The target is the SSCRP protein from Teratosphaeriaceae.

Target sequence: MRFHANAMIAAALAVGNAKAQDCLNDNAAGTLATNFGLLISNYSNELADKTIYPDFVDYSESVNTLINSGGNAPMPLLNPTFSSREEFKIASAMQPPVPFEVQNIWYNCDTVTVRWLSAQTPLPVVGISVLHTTCSENPDSPVPYQIDQIWAEFDSGAWLVNLGVLKPAAANLLWDVLRVWQYPTNYSFKSGL

Starting minibinder: MDYSGMSPAEKKAEIAKLKRQLAKIKRIKKQALADGVDPGKLGFMYAYARLTLLQNIARVRSQ

Computed backbone of the complex, before any changes:
Amino acid sequence: MRFHANAMIAAALAVGNAKAQDCLNDNAAGTLATNFGLLISNYSNELADKTIYPDFVDYSESVNTLINSGGNAPMPLLNPTFSSREEFKIASAMQPPVPFEVQNIWYNCDTVTVRWLSAQTPLPVVGISVLHTTCSENPDSPVPYQIDQIWAEFDSGAWLVNLGVLKPAAANLLWDVLRVWQYPTNYSFKSGL
Amino acid sequence: MDYSGMSPAEKKAEIAKLKRQLAKIKRIKKQALADGVDPGKLGFMYAYARLTLLQNIARVRSQ
């Protein structure tokens, strides 16, 4: 049974809106995107339990790249970054929060795509996260859907610069090579690299 | 994070906050090990979190 108790009033107002078998709508997609962002910008275990399905998998080569920058042995690429809600919670609880601003939301019946901005310094980081959803494990939840799979990629190069791990090539090195190669005084080198 | 607008008192408070977060991630790692989480993956996640916090402390001190 999906709805009970206060369901007599909620059944008049909310029946059909809370089923995981129904398609997402504007409110559900917006709530999922907001809660996903809060897991990054203001993490809590309570929010993770409400938002993330227990049987959860997360794929991100961008996150694997960041994790690998802090250690000697790389995480295997193309494998899941996190293989359960509990693993996600442990890793997320250790991470310092970063800013998270939703830029775009797209959704279909069961999946929300979020383009986001993390306004870090010195460089902003833009990413795209695809959030597959399923029926909430708690049928009485005011959030009727949980995320059970994530595919997320973002500008990990900018993030590595922000961590001080990656130093961009000297700003003028490429342009100095191109300028010297074409002519020492005047040039018509292509700006369309 | 940009810390250049902070007063010396605000910077001191921020360093204290960052140091408390360093202690927190140590406790999380210890508990996760006791709970049987894979030490290899946990160690990498911890090292990344620690690096981030240490870089933030350095930025507070230099900005």

Every structure and binding effect described here is a computational prediction, not a measurement.

## M1S and A49L

Would you expect M1S with A49L to loosen this binder's hold on the target? Yes, the predicted hold loosens greatly, and the starting design remains the incumbent.

The binder's first residue keeps its backbone hydrogen bond to target T121. On helix 2, L49 reaches beyond target M94 to Q95, but its neighbors Y46, Y48 and T52 lose contact with target M94, Q95 and P96, respectively. Leucine may wedge the surfaces apart, though neither replacement is tested alone.

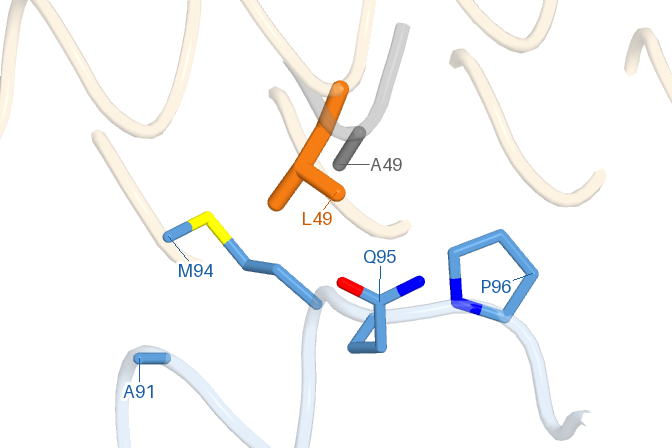
A49L beside target M94 and Q95, with the old side chain in gray, the new one in orange and target residues in blue. Dashes in these pictures mark polar contacts in a single prediction; the discussion ignores those that don't recur across predictions.

## Y48F

Does Y48F cost us anything in binding to the target? No, it gains predicted binding, and this design becomes the incumbent.

Removing the hydroxyl from this helix 2 residue gives up a hydrogen bond to target W159. The ring still lies against target L66, Q95 and L163 and now meets I67 too, while binder F44 picks up target M75. A plain aromatic ring seems to suit this largely hydrophobic patch better.

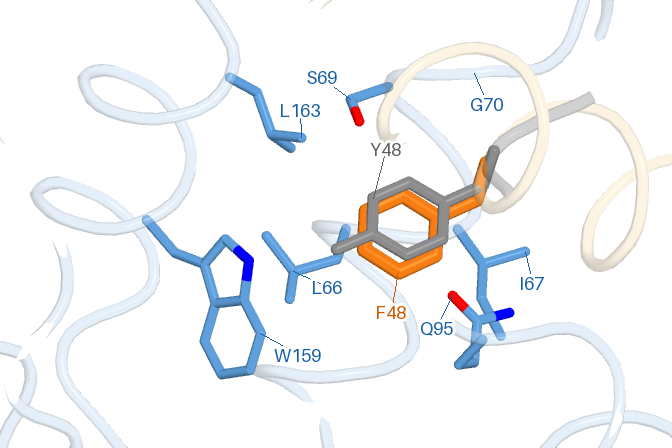
Y48F among target L66, I67, Q95, W159 and L163.

## L51A and R59M

Would you expect L51A with R59M to help this binder engage the target? No, modelled engagement seems unaffected, so neither is kept.

Both positions are on helix 2. L51 only grazes the target, leaving little for alanine to lose. R59 hydrogen-bonds to the backbone of target T121 and N162, whereas methionine merely brushes them. Those bonds appear to add little, perhaps because water can replace them.

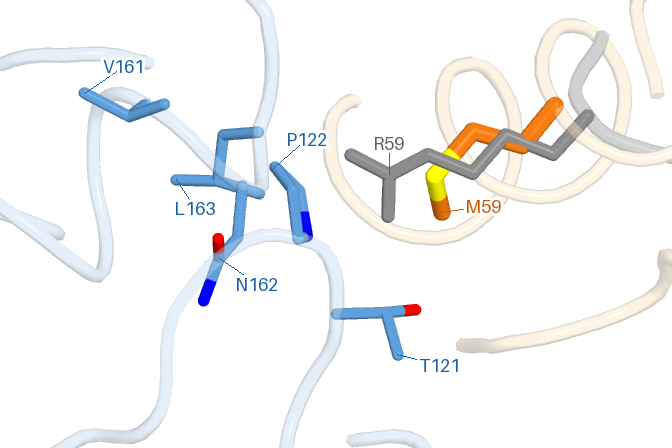
R59M near target T121 and N162.

## F48M and T52I

Would ordering F48M with T52I give me a better binder than I have now? No, the prediction is a much worse binder.

Of the ring's partners on the target, M48 retains L66 but gives up I67, Q95 and L163. One helical turn along, I52 touches target P96 and L163 just as threonine does. A flexible methionine probably covers the patch less well than a ring, but this pair alone cannot apportion the loss.

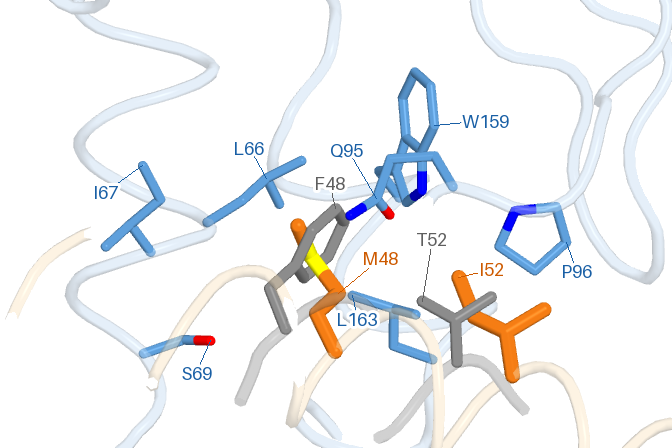
F48M and T52I with target L66, I67, Q95, P96 and L163.

## F48E

Does F48E bring about stronger binding than the incumbent's? No, computed binding weakens, and F48 stays.

Glutamate touches target I67 and forms a hydrogen bond to Q95, but abandons L66 and L163. Farther along, binder R59 loses some of its contact too. The new bond probably cannot repay the cost of removing the ring and placing a charge among hydrophobic side chains.

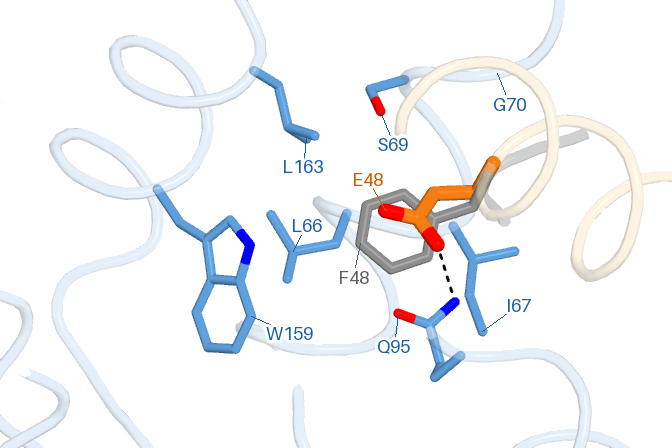
F48E among target L66, I67, Q95 and L163.

## T52I

Would you expect T52I alone to loosen the binder's hold? Yes, it loosens in the prediction, so threonine remains.

Either residue sits against target P96 and L163. Elsewhere, however, binder F44 and A47 part from target M75 and G70, and binder R59 loses its bond to target T121. The larger isoleucine may nudge helix 2 out of place. The penalty is smaller than when F48M accompanies it, suggesting that the methionine does harm of its own.

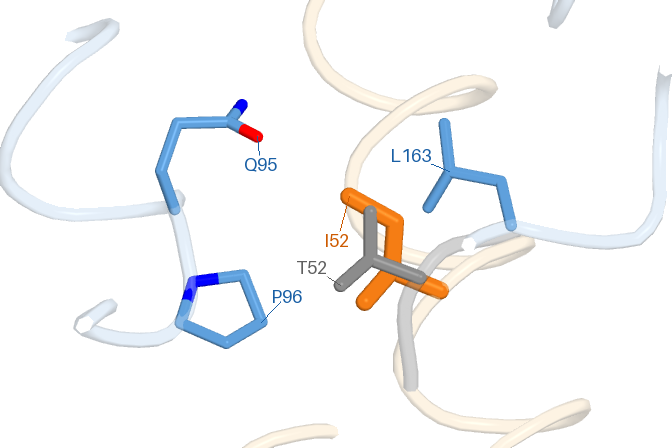
T52I beside target Q95, P96 and L163.

## V37F and M45F

Do V37F and M45F cost us any binding? No, together they gain predicted binding, and both join the incumbent.

In the loop between the binder's helices, V37 scarcely reaches target I90, while F37 rests against both I90 and E87. On helix 2, F45 keeps methionine's contacts with target F82 and A91 and adds I67. Binder Y46 loses target M94. Both rings plausibly cover more surface, and either could be behind the gain.

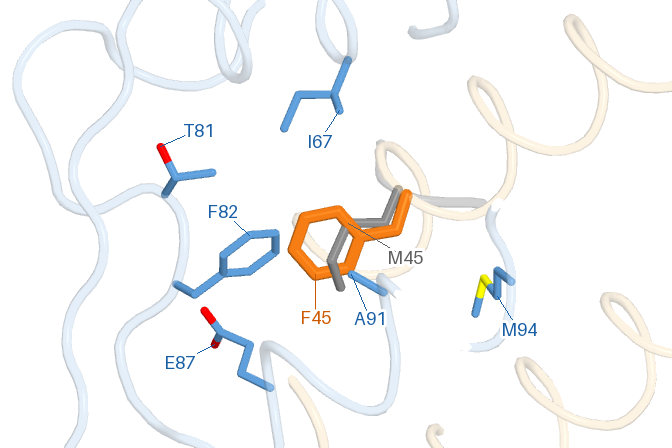
M45F with target I67, F82 and A91.

## A32M and K41Y

Would you expect A32M with K41Y to help the binder engage? No, they are predicted to hinder engagement severely.

On helix 1, M32 meets target I90 as alanine does. On helix 2, Y41 preserves lysine's hydrogen bond to the backbone of target T81 and touches M75, but forfeits the salt bridge to target E87. Binder F48 also loses target Q95. The missing charge pair could matter, as could crowding by either larger residue.

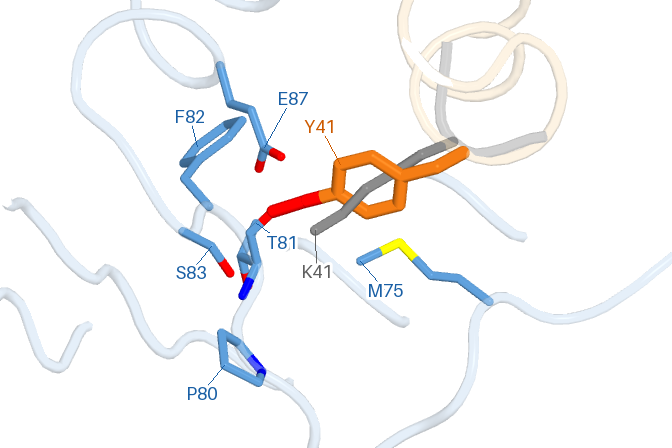
K41Y near target M75, T81 and E87.

## F45D and L51Y

Would ordering F45D with L51Y give me a better binder? No, the computed result is an equivalent one, and the incumbent stands.

D45 keeps target A91 but loses I67 and F82, and the salt bridge from binder K41 to target E87 disappears. Meanwhile, Y51 hydrogen-bonds to the backbone of target L163 and leans on V165. Tyrosine might be offsetting a loss, or both replacements might matter little.

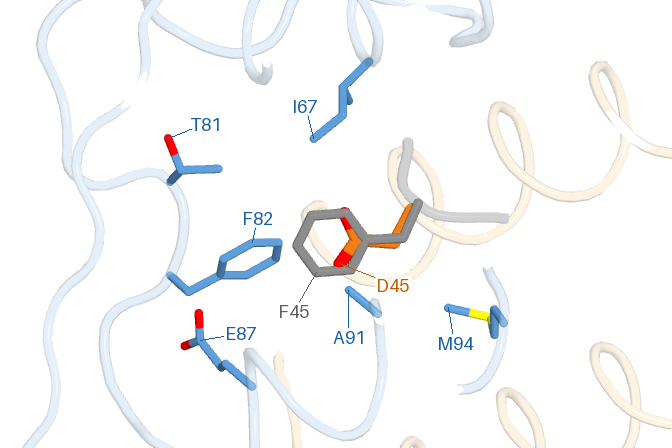
F45D with target I67, F82, E87 and A91.

## F45D

Does F45D alone bring about stronger binding than the incumbent's? No, predicted binding roughly matches it, and F45 is retained.

The same hydrophobic contacts and the same salt bridge vanish, now with no tyrosine to compensate. The contacts do not explain this tolerance. It does suggest that neither the binder's F45 ring nor its K41 salt bridge is essential, so losing that bridge is unlikely to account fully for the A32M and K41Y result.

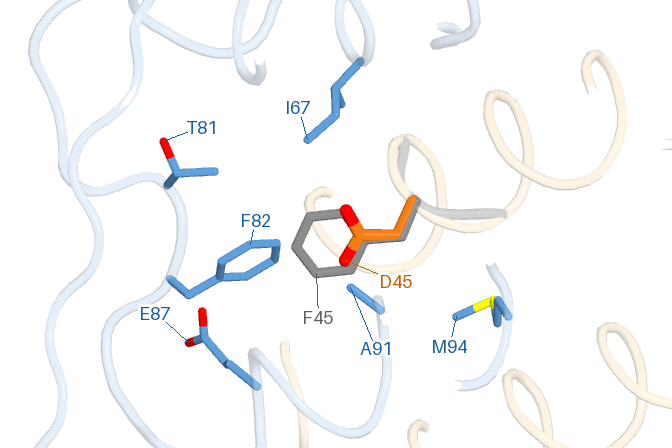
F45D alone, beside target I67, F82 and A91.

## F45E and L53K

Would you expect F45E with L53K to loosen the hold on the target? Yes, the predicted hold is far looser.

In the incumbent, F45 touches target I67, F82 and A91, and L53, also on helix 2, lies against target P96. The new design cannot be placed reliably on the target, so its contacts are unknown. Since aspartate is tolerated at 45, suspicion falls on lysine beside the nonpolar proline, though the longer glutamate may also contribute.

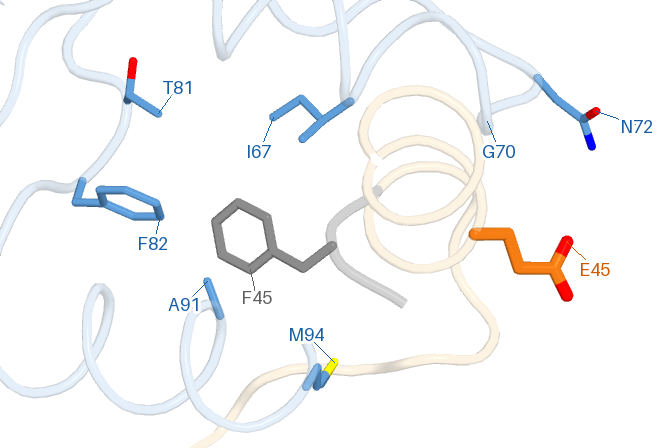
F45E laid onto the incumbent's pose, near target I67, F82 and A91.

## F44D and R59Q

Does pairing F44D with R59Q cost us anything? No, modelled binding improves, and both are carried forward.

On helix 2, F44 spreads across target I67, G71, A73, P74 and M75, while aspartate keeps only I67. Q59 retains the hydrogen bond to the backbone of target T121, and binder Q55 takes over bonding to the backbone of target N162. The contacts offer no clear reason for the gain, but the ring at 44 appears dispensable.

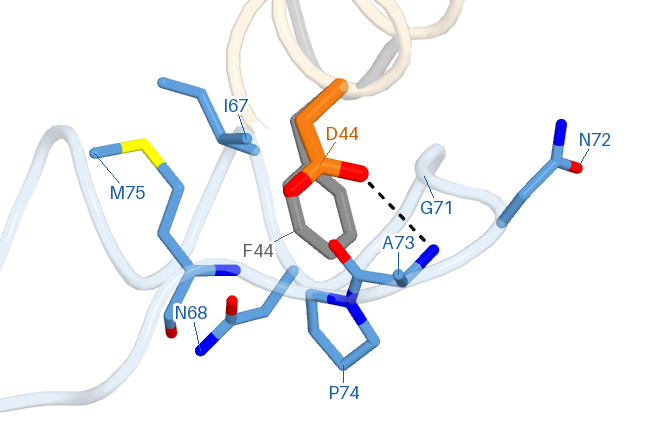
F44D beside target I67, G71, A73, P74 and M75.

## I25S and L53I

Would you expect I25S with L53I to help this binder engage the target? Yes, the prediction is that they help, making this design the incumbent.

On helix 1, S25 still touches target M94 and adds a hydrogen bond to its backbone. Nearby, binder Q21 now bonds to the backbone of target A93 and meets Q95 and P96. I53 keeps leucine's contact with target P96, although binder F48 loses target L163. The smaller serine may let helix 1 settle closer, but its share of the gain is not isolated.

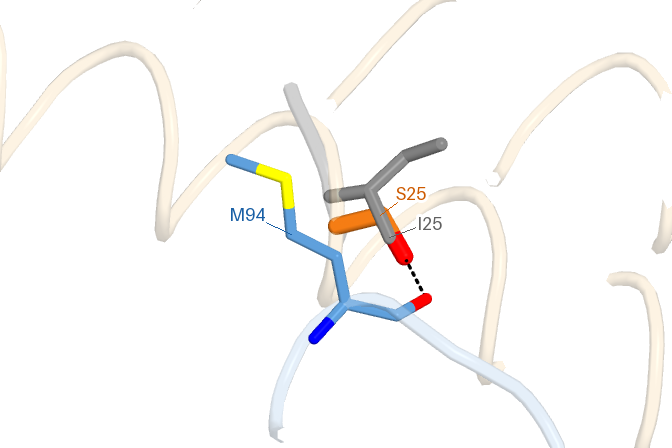
I25S next to target M94.

## L42Q and F48I

Would ordering L42Q with F48I improve on the binder I have now? No, a worse binder is predicted.

On helix 2, Q42 gains a hydrogen bond to target E87, while neighboring binder K41 loses its salt bridge to that residue. I48 holds on to target L66 and I67, but neither it nor binder Q21 stays against target Q95. The shorter reach at 48 and competition for target E87 are both plausible causes.

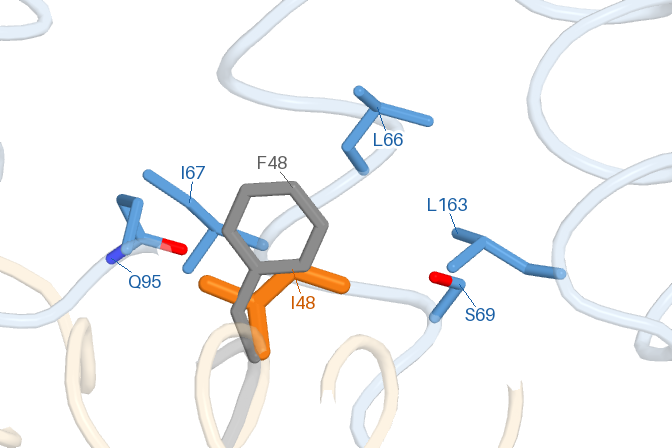
F48I with target L66, I67 and Q95.

## F37L and F48N

Do F37L and F48N bring about stronger binding than the incumbent's? No, computed binding is about level, so both phenylalanines stay.

L37 keeps target I90 but lets go of E87. N48 touches target I67 and hydrogen-bonds to Q95 and the backbone of L66. These bonds may stand in for the ring's packing without the charge that glutamate brings, which suggests that position 48 need not be hydrophobic.

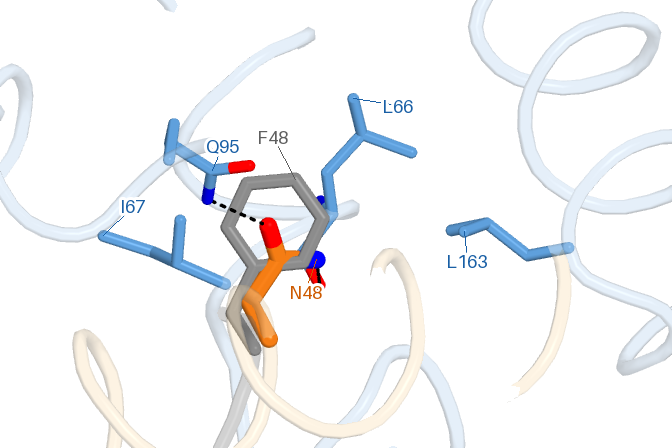
F48N among target L66, I67, Q95 and L163.

## A32R and I53L

Would you expect A32R with I53L to loosen the binder's hold? No, the predicted hold is essentially unchanged, and neither is adopted.

R32 stays against target I90 and adds a salt bridge to E86, which may be too exposed to be worth much. L53 meets target P96 as isoleucine does, while binder Q21 loses that contact. Unless opposing effects cancel, leucine and isoleucine look interchangeable at 53.

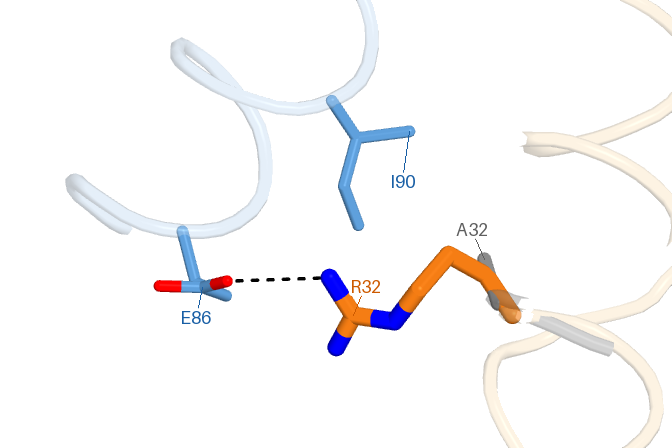
A32R beside target E86 and I90.

## What the target favors

The best design carries I25S, V37F, F44D, M45F, Y48F, L53I and R59Q. It is predicted to bind far better than the start, with a confidently modelled interface.

Its sequence: MDYSGMSPAEKKAEIAKLKRQLAKSKRIKKQALADGFDPGKLGDFYAFARLTILQNIAQVRSQ

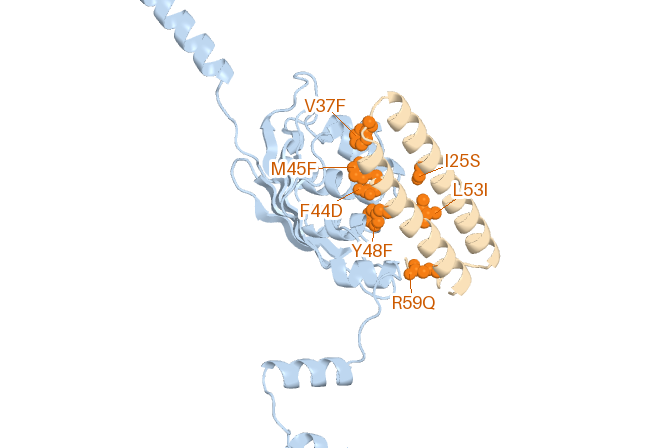
The whole final complex, with the target in pale blue, the binder in pale orange and side chains that differ from the start as orange spheres.

The predictions favor a binder whose helix 2 fits closely over target L66, I67, M94 through P96, and L163. Binder position 48 does well with phenylalanine, and asparagine keeps pace when paired with F37L. Beside it, the preference is for small A49 and T52, with leucine or isoleucine at 53.

Around that center, the favored designs put a hydrophobic residue at 37 against target I90 and use neutral polar side chains, Q21, S25, Q55 and Q59, to bond with the target's backbone. Binder positions 44 and 45 both accept aspartate, and 51 appears permissive.

The predictions argue against tyrosine or glutamate at 48 and isoleucine at 52. On the less direct evidence of paired replacements, they also discourage methionine or isoleucine at 48, extra bulk at 49, A32M with K41Y, and F45E with L53K.